Engineer: An arginine near the C-terminus marks one edge of this site on the universal stress protein from Pseudomonadota.

The target is MSAYRRILVAVDGSPAAAKGLREAIRLAGEEGAQLFILHVVDEFYAFANLDGMAPGVDLVPVFREGGRRVLDKAKTIATKAKLKVTTVMRETVGGPAADIIVREAKKQRADCIVLGTHGRRGVRRLVLGSDAEQVVRTATVPVLLVRA

The starting minibinder is MKLLTKKELKKIAKKLKEMGFKFSKKDVKWLAKDAIEIKSGKNTLLVFPYKGGNYIVVNITKQ

Analyst: All structures and binding effects here are computed, with no experimental measurement behind them. The binder's fourth strand pairs with the target strand at Val143 and Leu145, while its first helix lies near that arginine, Arg147. Each mutant is compared with the template, the best design so far.

Engineer: Binder Val57 rests against target Val136 and Leu145 and pairs with the Val143 backbone. Is the V57K mutant a stronger binder?

Analyst: No, it's predicted to be weaker, so the template stays. The mutant cannot be placed reliably, but burying a charge among hydrophobic side chains is probably costly.

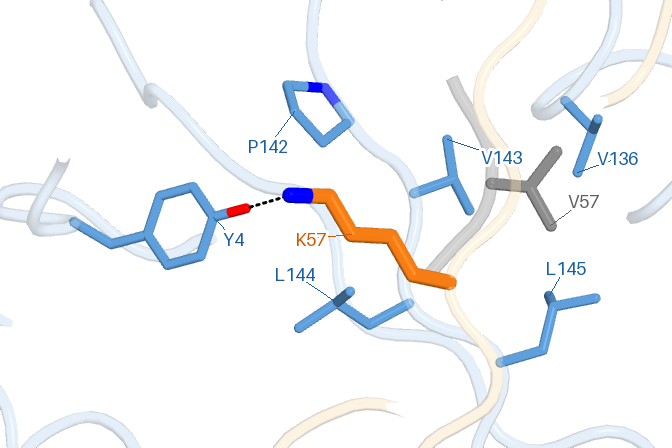
V57K, with the old side chain gray, the new one orange, and target residues including Val136, Val143 and Leu145 blue. Here and below, any dashes link polar atoms that lie close in one sampled model; the text follows the consensus of the predictions, so the two can differ.

Engineer: Binder Lys14 has no lasting contact, and Val58 touches target Pro142. Does binding get worse or better with K14Q plus V58H?

Analyst: Far better, by prediction, and this becomes the template. His58 packs against target Val141 and Pro142 and hydrogen-bonds to the Thr140 backbone, while binder Lys51 gains contact with target Arg26. Gln14 stays unengaged, so the polar ring is the likelier cause, though neither replacement is tested alone.

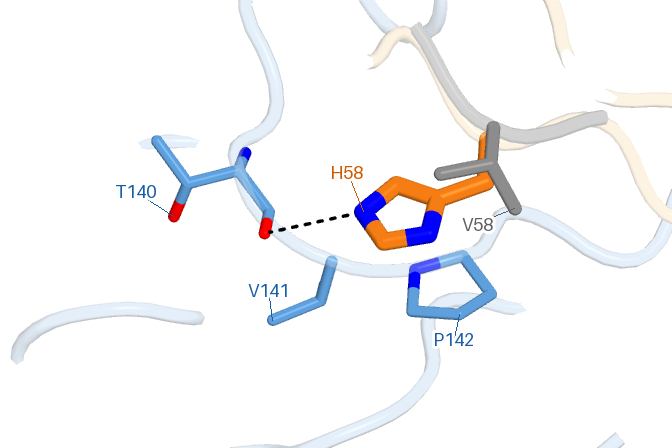
V58H beside target Thr140, Val141 and Pro142.

Engineer: Binder Gly52 grazes target Arg147. Would dropping G52N mean missing a better binder?

Analyst: No, modelled binding is about the same, and glycine stays. Asparagine only brushes target Glu23, Arg26 and Arg147 from its loop, apparently too lightly to matter.

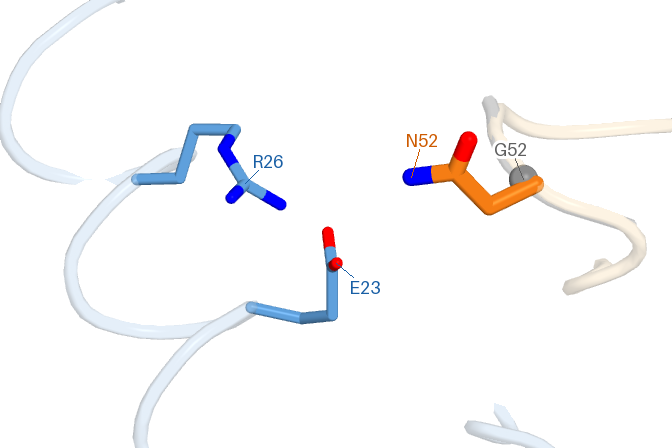
G52N with target Glu23 and Arg26.

Engineer: Binder Asn43 just reaches target Arg137, and Gly53 has no stable partner. Would swapping the template for the N43E, G53D mutant improve our hit?

Analyst: No, it's predicted to be a lateral change, and neither is kept. Glu43, on the third strand, forms a salt bridge with Arg137, while Asp53 stays free. The cost of shedding water may offset the attraction.

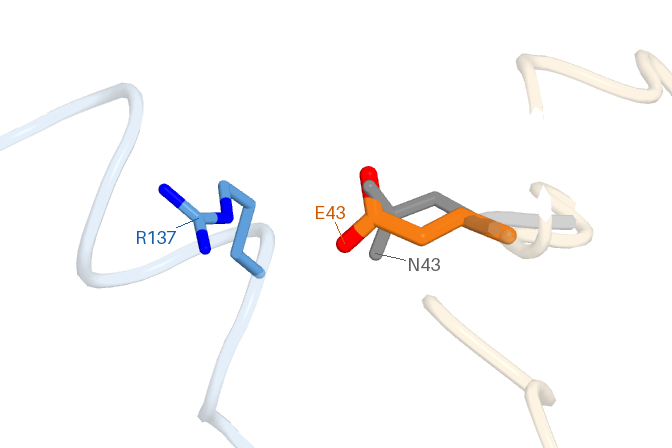
N43E with target Arg137.

Engineer: Binder Leu45 skims target Val136, and Ile56 sits against target Pro142 and Leu144. Is this binder improved by L45T with I56L?

Analyst: It appears not; predicted binding worsens sharply, and both are discarded. No dependable bound arrangement emerges. Threonine may weaken hydrophobic support, or leucine may suit the strand less well, but their effects cannot be separated.

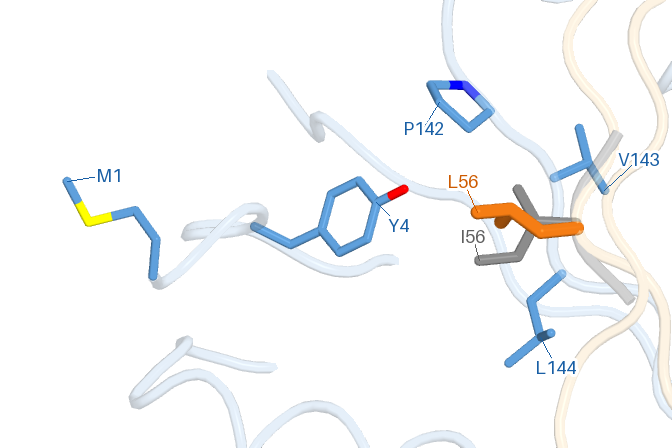
I56L near target Tyr4, Pro142 and Leu144.

Engineer: Binder Tyr50, on the third strand, contacts target Leu27 and Leu144. Judge Y50H: does binding drop?

Analyst: No, it's expected to hold steady, and tyrosine remains. Histidine loses Leu27 but keeps Leu144, suggesting that a smaller polar ring can serve here.

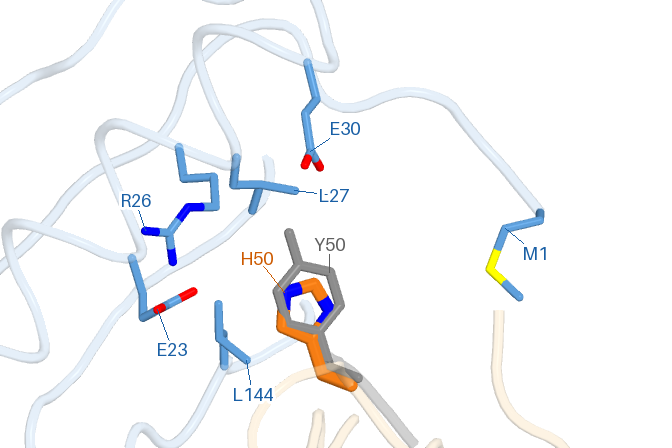
Y50H near target Leu27, Glu30 and Leu144.

Engineer: Phe21, in a binder loop, lies against the target helix at Glu133, Val136 and Arg137. Is F21P a stronger binder?

Analyst: No, it's computed to be far weaker, so phenylalanine stays. The mutant's placement is uncertain. Proline removes a broad aromatic surface and restricts the backbone, and either could hurt.

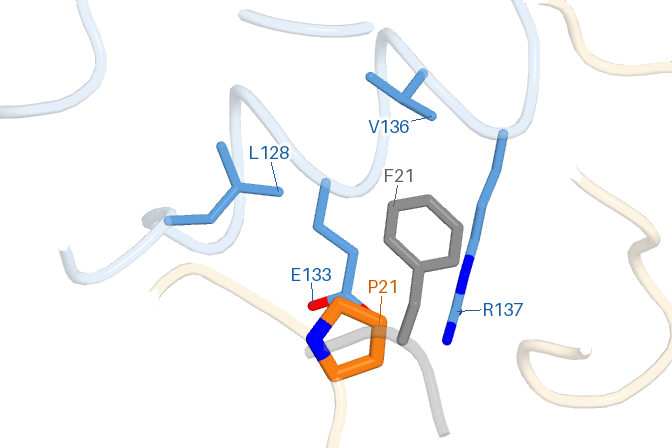
F21P with target Glu133, Val136 and Arg137.

Engineer: Binder Tyr55 packs against target Leu145 and pairs with its backbone. Does binding get worse or better with Y55R?

Analyst: Much worse, the prediction says, and the template stands. There is no trustworthy complex to inspect, but a flexible, charged side chain probably covers leucine less well than a ring does.

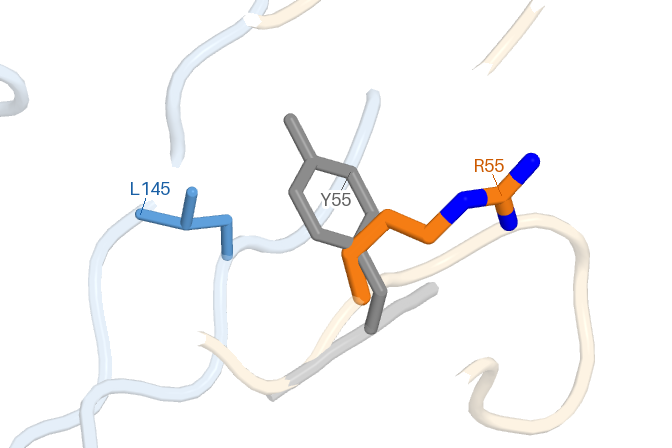
Y55R with target Leu145.

Engineer: Back to binder Ile56, against target Pro142 and Leu144. If I drop I56F from the panel, do I miss a better binder?

Analyst: Yes, keep it; predicted binding improves, making it the template. Phe56 retains Leu144 and trades Pro142 for target Tyr4, while binder Lys51 leaves target Arg26. The larger ring plausibly fills this hydrophobic patch more fully.

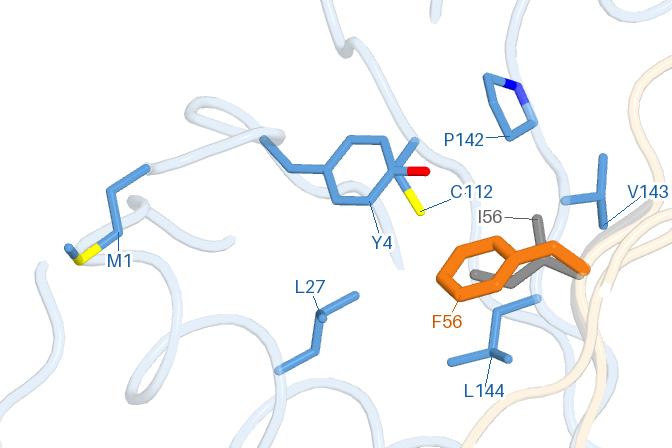
I56F among target Tyr4, Leu27, Cys112, Pro142 and Leu144.

Engineer: Lys15, on the binder helix, sits near the likewise positive target Arg147. Would switching to K15D improve our hit?

Analyst: Yes, it's a predicted improvement and the new template. Asp15 packs against Arg147, and binder Phe56 now also reaches target Leu27 and Cys112. Relief of charge repulsion is the likely reason, although no salt bridge appears.

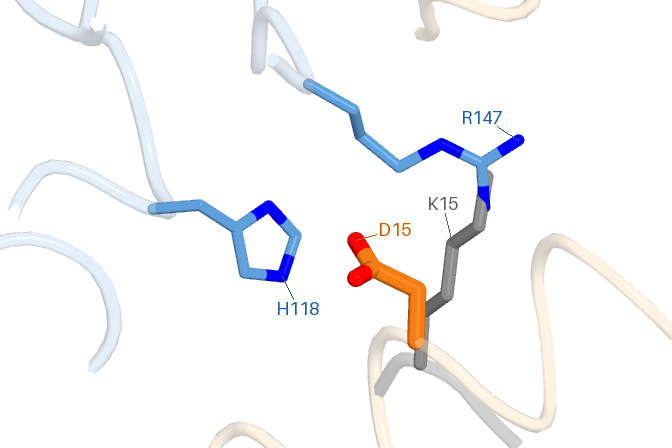
K15D with target His118 and Arg147.

Engineer: On that helix, Leu16 lightly touches target Leu145, and Glu18 has no regular contact. Is the binder improved by L16A with E18L?

Analyst: It appears not; computed binding falls steeply, so neither carries forward. Neither new residue engages the target, and binder Asp15 loses target Arg147. The helix may sit less securely, but the responsible replacement is unclear.

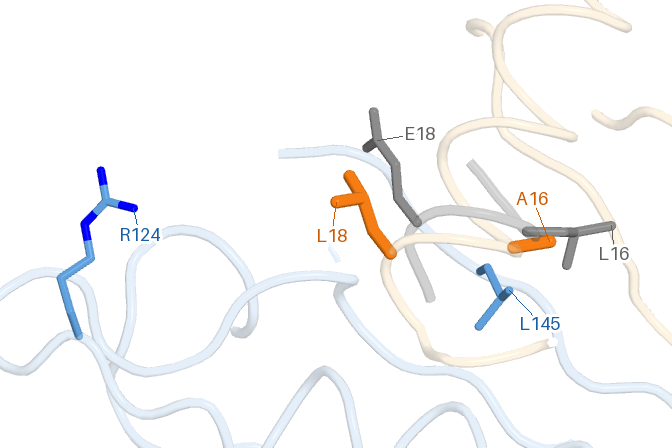
L16A and E18L with target Arg124 and Leu145.

Engineer: Binder Tyr50 now hydrogen-bonds to target Glu30 besides touching Leu27 and Leu144. Does binding drop with Y50L?

Analyst: Yes, it's predicted to drop, and tyrosine stays. Leucine merely grazes Leu144, binder Lys51 loses its salt bridge to Glu30, and binder Phe56 loses Leu27. Since histidine is tolerated in an earlier template, a flat ring with a polar group seems to matter more than hydrophobicity alone.

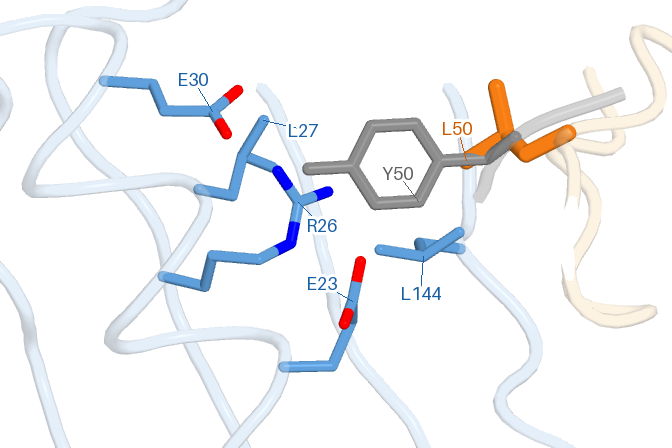
Y50L near target Leu27, Glu30 and Leu144.

Engineer: Binder Asn59, on the fourth strand, hydrogen-bonds to the backbone of target Arg137. Is N59K a stronger binder?

Analyst: No, it's modelled as weaker and is set aside. Lysine keeps that bond and lies against Arg137, but binder Met19 loses target Glu133, and binder His58 loses its bond to target Thr140. A long, positive side chain beside arginine may displace neighboring contacts.

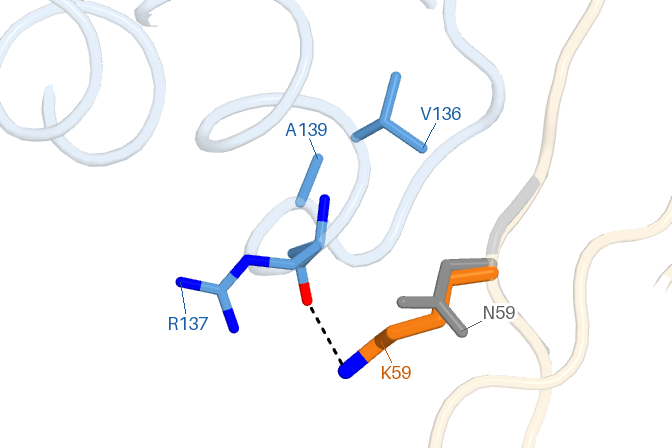
N59K with target Val136, Arg137 and Ala139.

Engineer: Binder Glu18 still has no consistent partner. Is binding worse or better with E18D?

Analyst: Most likely neither, by prediction, so glutamate stays. Aspartate touches target Arg120, but this peripheral contact seems to add little.

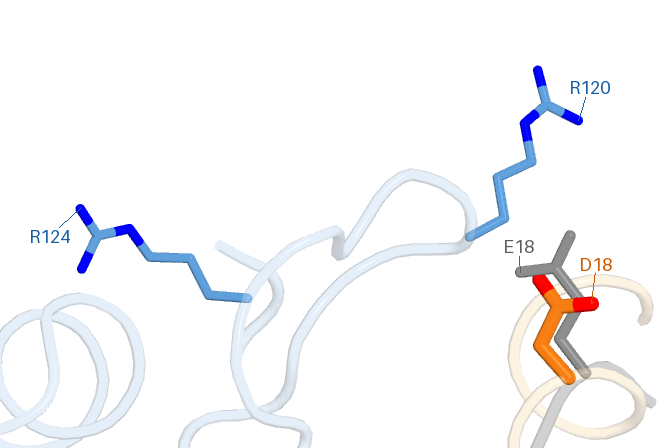
E18D with target Arg120 and Arg124.

Engineer: Binder Tyr55 holds target Leu145 through packing and backbone pairing. Would omitting Y55V mean missing a better binder?

Analyst: No, drop it; expected binding declines. Valine keeps both interactions, but binder Phe56 loses target Cys112, and binder Lys11 approaches the like charge of target Arg147. With arginine also faring poorly here, the ring may help seat the strand.

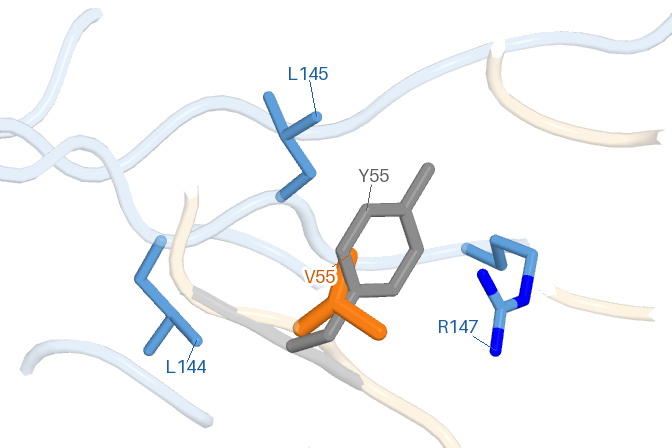
Y55V with target Leu144, Leu145 and Arg147.

Engineer: In the template's helix, Lys11 makes no persistent contact. Would moving to K11E improve our hit?

Analyst: No, it's a sideways move in the predictions, and lysine stays. Glutamate scarcely reaches target Arg147, probably too little for the opposite charge to help.

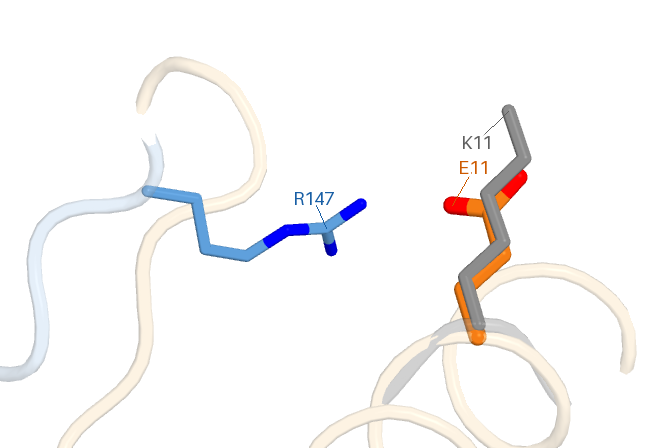
K11E with target Arg147.

Engineer: Binder Phe21 still covers target Glu133, Val136 and Arg137. Is the binder improved by F21Y?

Analyst: It appears not; modelled binding worsens, so phenylalanine remains. Tyrosine hydrogen-bonds to the Glu133 backbone and still touches Glu133 and Val136, but leaves Arg137, which binder Asn59 now packs against. Accommodating the hydroxyl may pull the ring from a better position.

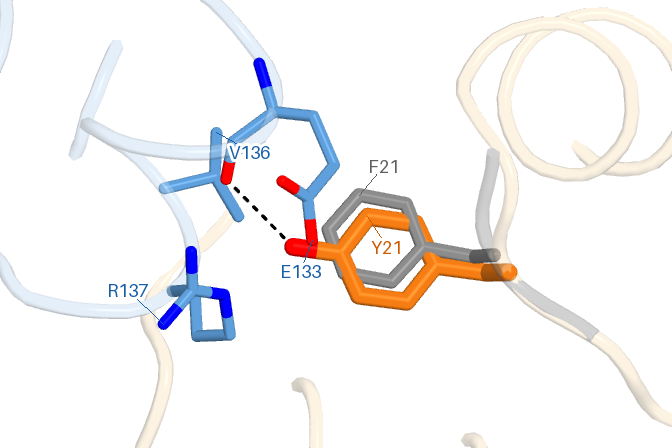
F21Y with target Glu133, Val136 and Arg137.

Engineer: Which design ranks best overall?

Analyst: The one carrying K14Q, K15D, I56F and V58H. It is predicted to bind far better than the start, with a confidently modelled interface.

Its sequence is MKLLTKKELKKIAQDLKEMGFKFSKKDVKWLAKDAIEIKSGKNTLLVFPYKGGNYFVHNITKQ

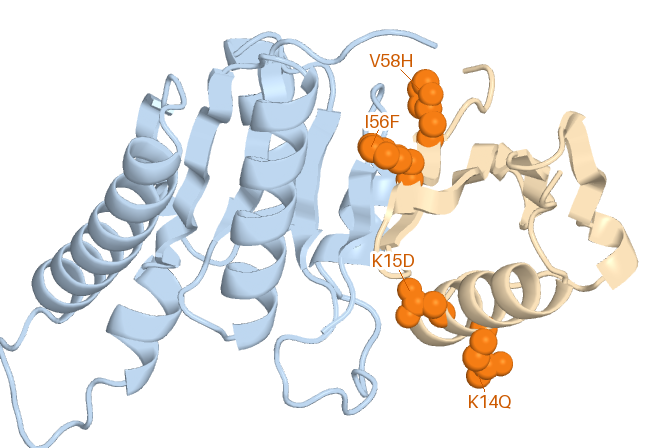
The whole final complex, with the target pale blue, the binder pale orange, and side chains that differ from the start as orange spheres.

Engineer: What does this target want from a binder?

Analyst: The predictions favor a strand that pairs with target Val143 and Leu145. Along it, the binder does best with aromatic Tyr55, a large hydrophobic Phe56 over target Leu144, and nonpolar Val57 against target Val136. Its His58 and Asn59 supply hydrogen bonds to the target backbone.

Around that strand, they favor a plain phenyl ring at binder position 21, a polar aromatic at 50, and aspartate over lysine at 15, facing target Arg147. They argue against positive charges at binder positions 55, 57 and 59, and against removing the aromatic rings at 21, 50 and 55. Extra polar contacts at the rim bring little predicted gain.